# Side-chain substitutions in a minibinder against a helix-turn-helix domain protein

A protein surface that mixes hydrophobic and polar groups poses a problem of chemical matching. Covering its nonpolar side chains is generally favorable, but the polar groups buried along with them lose their water and may need new partners. The target here, a helix-turn-helix domain protein from Gammaproteobacteria, presents such a surface, with tyrosines, asparagines, serines and charged residues set among aliphatic side chains. The binder is a 66-residue miniprotein that meets this largely helical site with two helices of its own.

Target sequence: MKIGQVIKTLRLQRKMTQEQIALEADMATSNVSRIEKGLRQPSQKVLWKLAEALNTSPAIIYAASEQPDGNILDFLEKIKYEEINASYIKKNKKMSESIISKDAQLILKLYSELSPKNKFLLLEQLKTLHKWQEKPHQAN

Starting binder sequence: SREAKIREIKSQMASLNIQMSDTEMEALALKNQGKEGSAEFSALSWKLFRLMFQVLIKDTEKQMLQ

A model of the two together, with the target as the first chain:
Amino acid sequence: MKIGQVIKTLRLQRKMTQEQIALEADMATSNVSRIEKGLRQPSQKVLWKLAEALNTSPAIIYAASEQPDGNILDFLEKIKYEEINASYIKKNKKMSESIISKDAQLILKLYSELSPKNKFLLLEQLKTLHKWQEKPHQAN
Amino acid sequence: SREAKIREIKSQMASLNIQMSDTEMEALALKNQGKEGSAEFSALSWKLFRLMFQVLIKDTEKQMLQ
């Protein structure tokens, strides 16, 4: 019943058009429109596709759809940043492998595996090297 | 406050993650058009790398406050 409202709210929070989510979920734009309007209930497979496109899970969509009328937005706002960040970390890793270079992937992987202290040290070392490069006698 | 700084970092990370998703969709569209060798695709690839790195930096800042 409220699943369509939740999907619309999540899509708008992510600044996506119905066409964009339909493309990512591999379905017709008219199907997305009908689902959001409550004219069609998504199957379990369709819900998984929509959840992946929205960088969330069917569990979050179901939980939000079970909220009392008027509380869907409040529920989603409370978990918004944690859900968005957790979903995008997983999704971005997989999609980015086809877009960014293997060297870029390696850099991100190694950085992510460093301790917070060593991440800080690496960034400070990078800033120092960059500053030295700008000096006329050290341009290599 | 420390809690307010953590909330702001989470908000900044969410904005960056949304920009990453938009960038990925643009890059995939060019890839599907066979334009992986284009300057436009290269620019999106670098933008995506920058955004991903910024998220990791923000996550580290958050961890250090917790």
């Amino acid at each position: 019943m409220k699943i369509g409202q939740v999907i619309k709210t999540l899509r708008l929070q992510r600044k996506m058009t119905q066409e964009q989510i339909a493309l990512e979920a591999d379905m017709a734009t008219s199907n997305v429109s009908r689902i959001e309007k409550g004219l069609r209930q998504p199957s379990q497979k369709v819900l998984w596709k929509l959840a992946e496109a929205l960088n969330t899970s069917p569990a979050i969509i179901y939980a939000a759809s079970e909220q009392p009328d008027g509380n869907i937005l409040d529920f989603l706002e409370k978990i918004k940043y944690e859900e968005i960040n957790a979903s995008y970390i997983k999704k971005n890793k997989k999609m980015s492998e086809s877009i960014i270079s293997k060297d870029a992937q390696l850099i991100l992987k190694l950085y992510s595996e460093l301790s917070p202290k060593n991440k800080f040290l690496l960034l400070e070392q990078l800033k120092t090297l960059h500053k030295w490069q700008e000096k006329p006698h050290q341009a290599n | 406050s420390r809690e307010a700084k953590i909330r702001e970092i989470k908000s900044q990370m969410a904005s960056l993650n949304i920009q990453m998703s938009d960038t990925e969709m643009e890059a995939l569209a060019l890839k599907n058009q066979g334009k992986e060798g284009s300057a436009e695709f290269s620019a999106l690839s670098w933008k995506l790398f920058r955004l991903m790195f910024q998220v990791l930096i923000k996550d580290t800042e958050k961890q250090m406050l917790q």

Each round compares one binder mutation with the template, the best design so far. All structures and outcomes express a computed view of the interface, and none is a laboratory measurement.

## 1. S21Y

S21Y, in helix 1, is computed to be neutral, so the starting design remains the template. The tyrosine keeps the serine's contact with target Y88, reaches target K80 and hydrogen-bonds to target R14. Elsewhere, binder I18 gains contact with target Y81, but the salt bridge from binder K10 to target E82 disappears, as do contacts made by binder S11 and N17. Gains and losses may cancel.

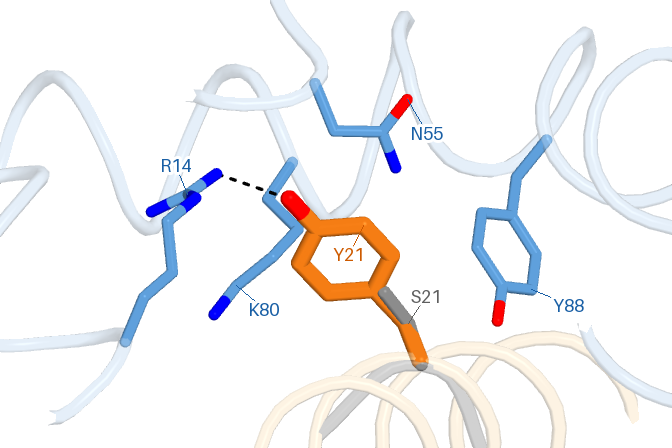
S21Y near target R14, N55, K80 and Y88, with the old binder laid onto the new pose, the old side chain in gray, the new one in orange and target residues in blue. The close-ups each come from a single predicted structure, whose polar contacts are dashed; the text goes by what most predictions agree on, which may be fewer bonds.

## 2. L48E

In helix 2, L48E is computed to be strongly unfavorable and is discarded. The leucine lies against target S96, I99 and I100, whereas the glutamate variant cannot be placed reliably on the target. A likely cause is the cost of pressing a carboxylate against isoleucines, which offer nothing to replace its water.

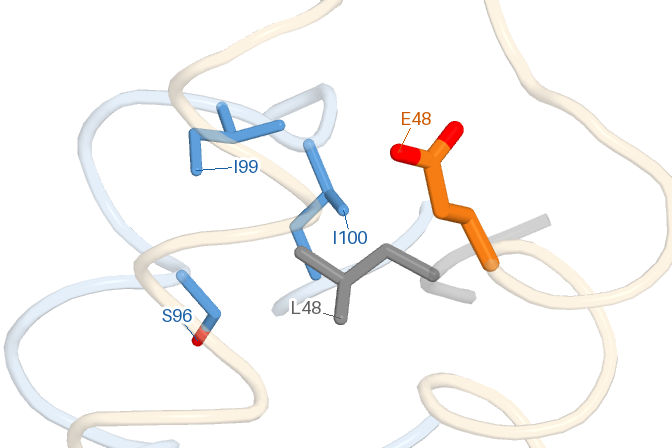
L48E beside target S96, I99 and I100, with the variant laid onto the earlier design's pose.

## 3. F49L

F49L is computed to be unfavorable, and the template keeps its phenylalanine. This helix 2 ring covers a nonpolar patch formed by target A104, I107 and L108. With leucine, the binder's placement becomes uncertain. Since both side chains are hydrophobic, the patch probably needs the size or shape of the ring as well.

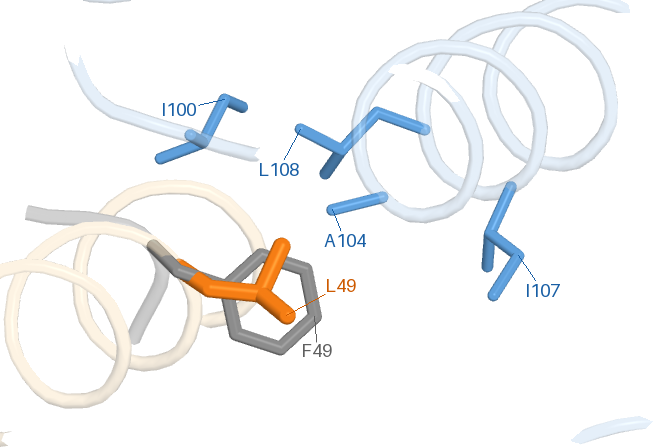
F49L with target I100, A104, I107 and L108.

## 4. F53L

One turn farther along helix 2, F53L is computed to be neutral and is not retained. The phenylalanine touches target L108 and Y111, while the leucine reaches only L108, and binder I57 also parts from target L123. These contacts appear more dispensable than those of binder F49.

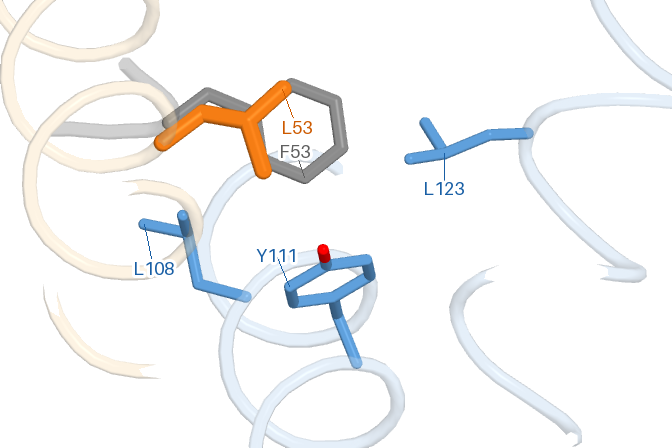
F53L with target L108, Y111 and L123.

## 5. Q63A

Q63A is computed to make no appreciable difference, leaving the template unchanged. Near the end of helix 2, the glutamine only grazes target P116, and the alanine has no persistent partner. The backbone of binder N17 gains a hydrogen bond to target N92, without evident benefit.

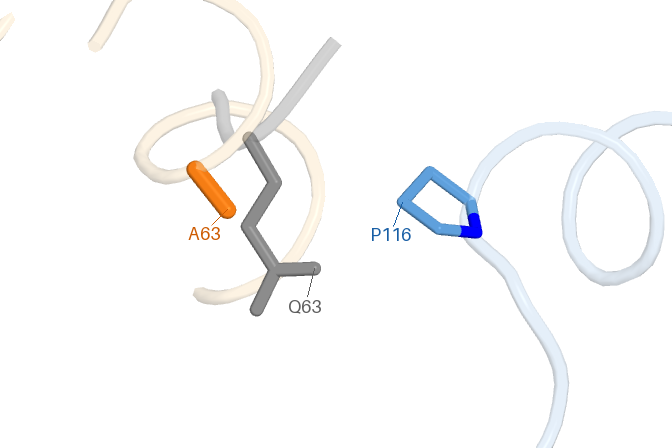
Q63A beside target P116.

## 6. S11Y

The helix 1 mutation S11Y is computed to be neutral and is set aside. Serine and tyrosine both rest against target Y81. The much larger side chain finds no additional partner, which may explain why its aromatic surface brings no advantage.

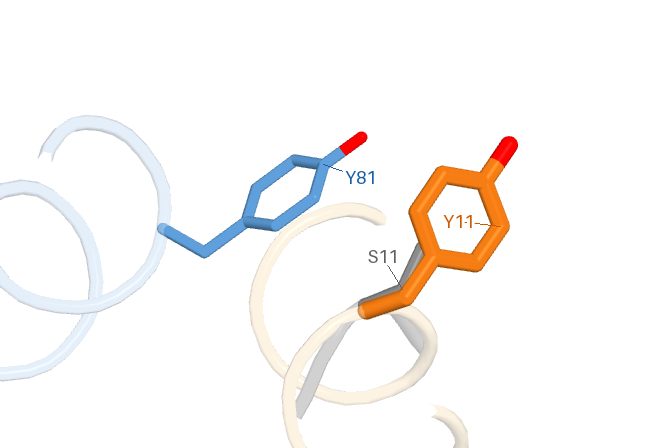
S11Y beside target Y81.

## 7. L56Y

For L56Y, the computed effect is neutral, and leucine stays. The leucine in helix 2 meets target L108, Y111 and S112; the tyrosine holds L108 and Y111 but gives up S112. The position seems able to accommodate a ring while preserving its main hydrophobic contacts.

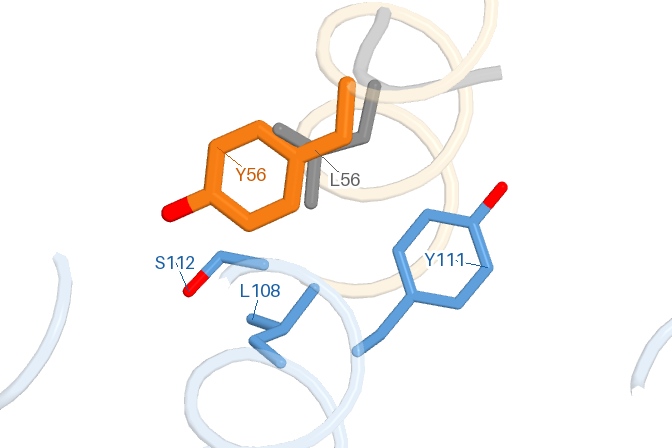
L56Y with target L108, Y111 and S112.

## 8. Q63S

Q63S is computed to be neutral and is not carried forward. The serine loses the glutamine's glancing contact with target P116, and binder I57 separates from target L123. Together with the alanine variant, this round suggests that position 63 is too peripheral to contribute much.

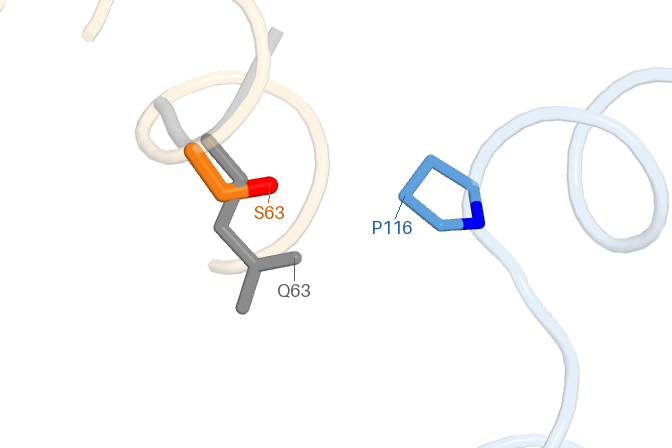
Q63S beside target P116.

## 9. E24L

E24L is computed to be favorable, and the variant becomes the template. The glutamate in helix 1 lies against target N92, M95 and I99 with no salt bridge to offset its charge. The leucine sits among target N92, M95 and S96, where a nonpolar side chain is probably cheaper to bury. The improvement comes despite the loss of a hydrogen bond from binder K31 to the backbone of target S98.

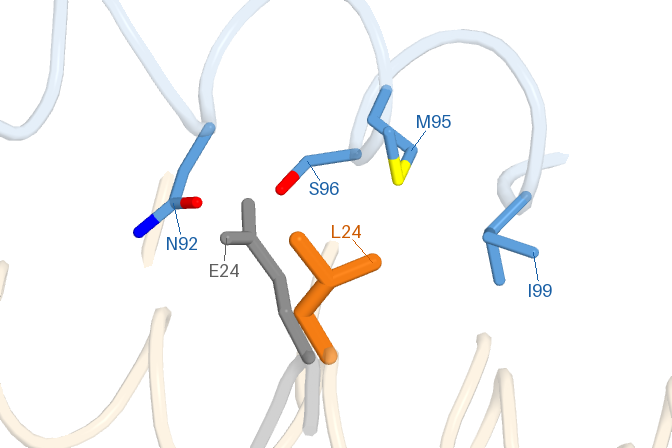
E24L with target N92, M95, S96 and I99.

## 10. K10E

The charge reversal K10E is computed to be neutral, so the E24L template stands. In helix 1, a salt bridge to target E82 gives way to a close approach of like charges, which would ordinarily be costly. The backbone at position 10, however, hydrogen-bonds to target N85, and binder R7 and K31 gain contacts while binder I57 loses its own. Either the gains compensate or the salt bridge contributes little.

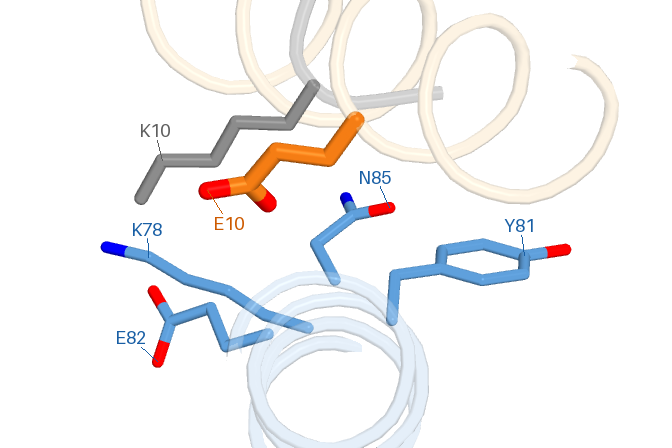
K10E with target K78, Y81, E82 and N85.

## 11. L24F

L24F is computed to be on a par with the template, which keeps leucine. Where the leucine touches target N92, M95 and S96, the ring leans on M95 and I99. Binder N17 and K31 also gain hydrogen bonds. The tie supports the inference that nonpolar character matters more than exact shape at position 24.

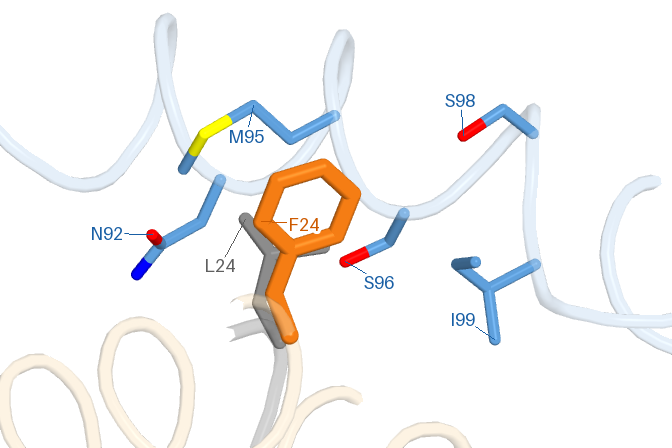
L24F with target N92, M95, S96, S98 and I99.

## 12. S11F

With S11F, the computed outcome is neutral and the template is unchanged. The serine in this template both touches target Y81 and hydrogen-bonds to it. Phenylalanine preserves the contact but cannot form the bond, suggesting that the hydroxyl is dispensable.

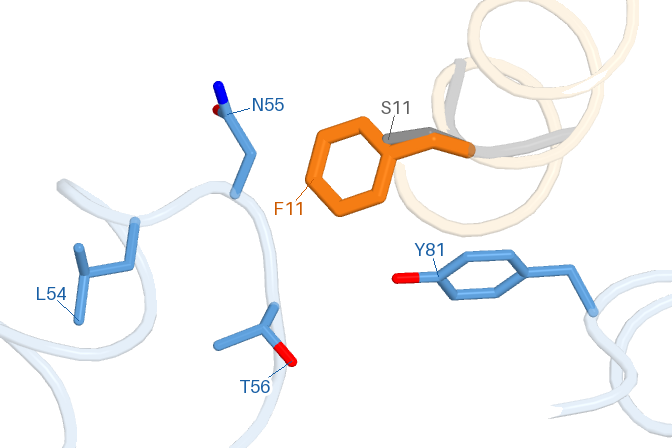
S11F near target L54, N55, T56 and Y81, with the old binder laid onto the new pose.

## 13. L28Y

L28Y is computed to be favorable, making E24L+L28Y the template. Late in helix 1, the tyrosine retains the leucine's contacts with target M95 and I99 and adds hydrogen bonds to target S98 and the backbone of M95. Binder R7 and K10 also settle against target Y81. A ring tipped with a hydroxyl plausibly suits this spot because it covers nonpolar surface while pairing with adjacent polar groups.

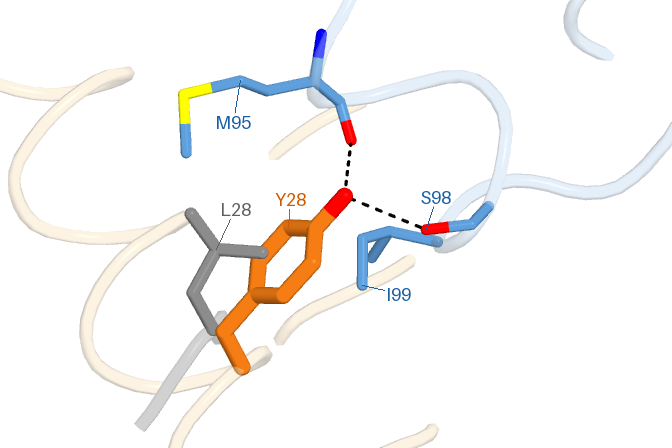
L28Y with target M95, S98 and I99.

## 14. S11K

S11K is computed to be neutral and is not adopted. The lysine lies along target Y81, as the serine does, while binder K10 loses contact with that ring. Position 11 thus appears indifferent among the small, aromatic and cationic side chains tried.

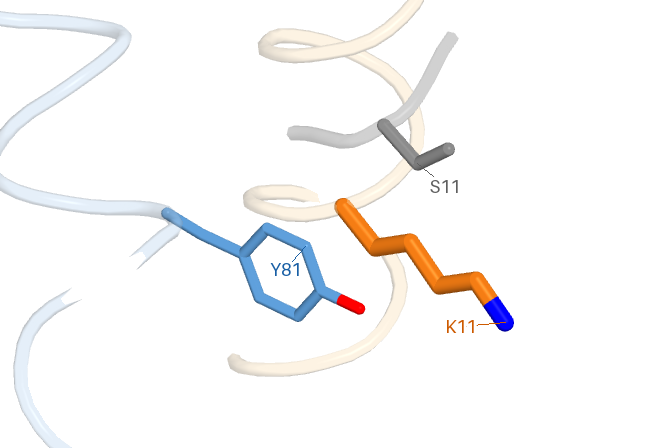
S11K beside target Y81.

## 15. N17A

In the middle of helix 1, N17A is computed to be unfavorable, and asparagine is kept. The alanine still touches target Y88, and its backbone still bonds to target N92, but the hydrogen bond to target N85 is gone. Binder R7, K10 and S11 also lose contacts, and gains at binder S21 and M52 evidently do not compensate. The amide may help hold this stretch of helix in register.

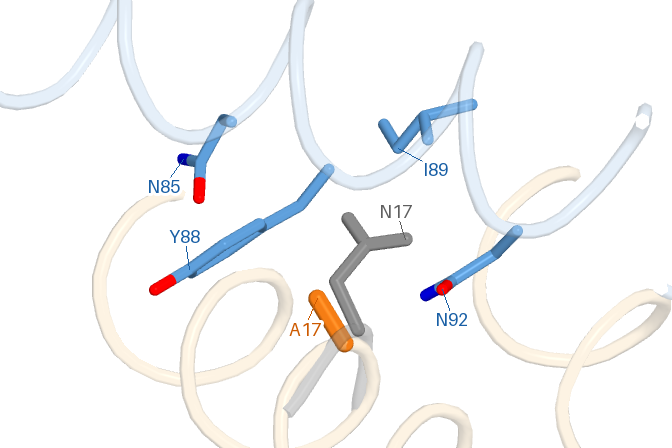
N17A with target N85, Y88, I89 and N92.

## 16. A14S

A14S is computed to be unfavorable and is dropped. The alanine's backbone hydrogen-bonds to target N85, whereas the serine makes no lasting contact. Nearby in helix 1, K10 loses its backbone bond to target N85, and R7 and S11 leave target Y81, although binder S21 gains a bond to target Y88. The helices may approach too closely here to accept an added hydroxyl.

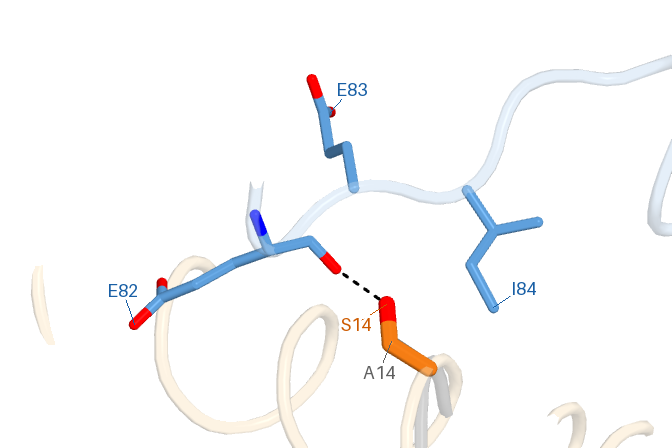
A14S near target E82, E83 and I84, with the old binder laid onto the new pose.

## 17. M20A

M20A is computed to be favorable, and the template becomes M20A+E24L+L28Y. The methionine in helix 1 rests on target N92, which the alanine scarcely reaches. In helix 2, M52 gains contact with target K93 and T60 hydrogen-bonds to target Y111, while contacts with target S112 and P116 are lost. Removing bulk may let the binder settle differently, but the contacts do not clearly explain the gain.

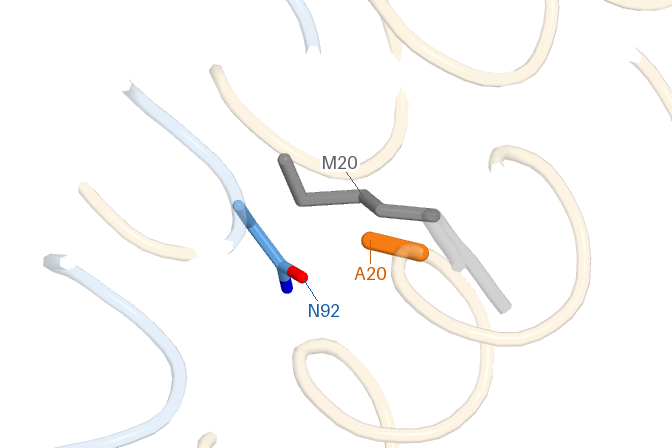
M20A beside target N92.

## 18. N17Y

N17Y is computed to be strongly unfavorable, so the template stands. The asparagine's hydrogen bond to target N85, backbone bond to N92 and contact with Y88 are replaced by ring contacts with target I84, N85, A86 and I89. The binder shifts, losing interactions at K10, S11 and M13 while regaining some in helix 2. Like alanine, tyrosine lacks the amide, and its bulk probably adds to the damage by displacing helix 1.

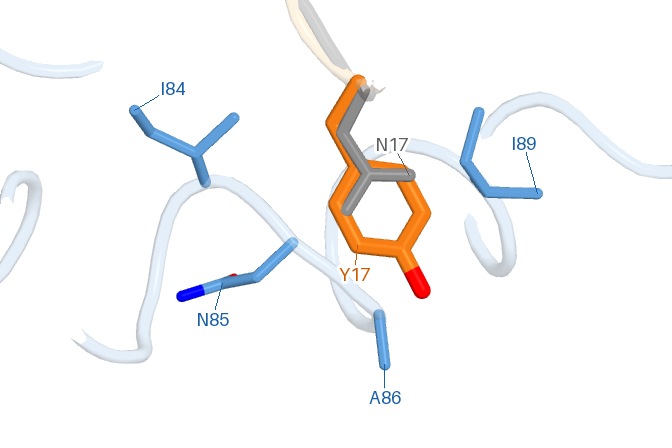
N17Y near target I84, N85, A86 and I89, with the old binder laid onto the new pose.

## 19. S21Y

On the present template, S21Y is computed to be favorable and is carried forward. The serine touches only target Y88. The tyrosine also reaches target M16, N55, K91 and M95 and hydrogen-bonds to the target's E24. Binder M25 gains contact with target M95, while binder M52 leaves target K93.

The same mutation is neutral in round 1, where the ring finds largely different partners. The intervening mutations presumably allow this better placement, but no variant isolates which of them is responsible.

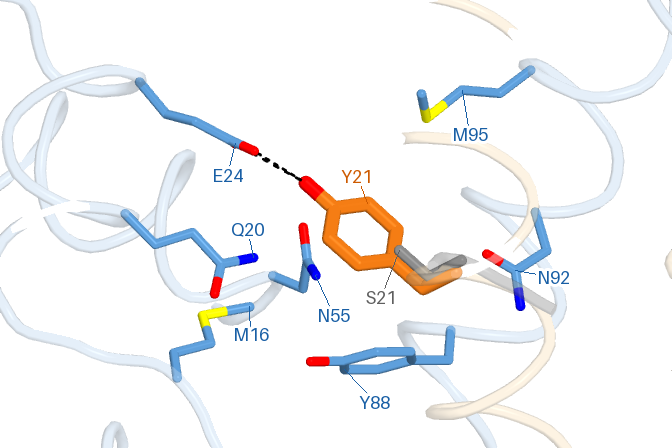
S21Y with target M16, Q20, E24, N55, Y88, N92 and M95.

## The resulting design and the preferences of the site

The best design is M20A+S21Y+E24L+L28Y. It is computed to be far more favorable than the start, and its interface is predicted with confidence.

Final binder sequence: SREAKIREIKSQMASLNIQAYDTLMEAYALKNQGKEGSAEFSALSWKLFRLMFQVLIKDTEKQMLQ

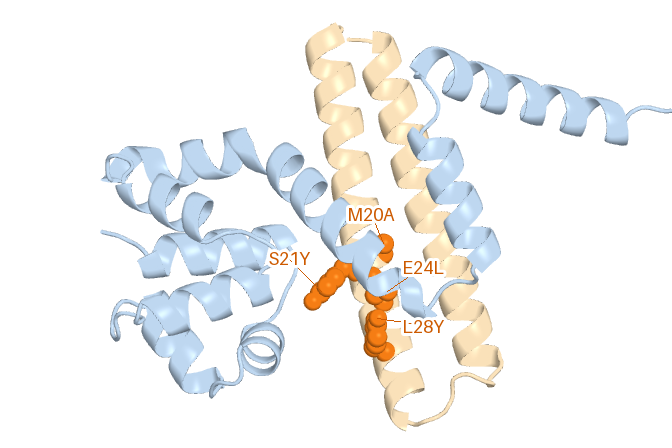
The whole final complex, with the target in pale blue, the binder in pale orange and the side chains that differ from the start as orange spheres.

On helix 2, the predictions favor a hydrophobic core of leucine at 48, against target I99 and I100, and phenylalanine at 49, over target A104, I107 and L108. On helix 1, they favor alanine at 14 and a hydrogen-bonding asparagine at 17, both beside target N85, followed by alanine over methionine at 20. Around target M95, the preference is for a nonpolar residue at 24, either leucine or phenylalanine, flanked by tyrosines at 21 and 28 that combine packing with hydrogen bonding. The benefit at 21 appears only with the other retained mutations in place.

Binder positions 10, 11, 53, 56 and 63 tolerate the substitutions tried without gaining from them. The predictions argue against glutamate at 24 or especially 48, a smaller aliphatic residue such as leucine at 49, serine at 14, and exchanging the amide at 17 for either a methyl group or a bulky ring.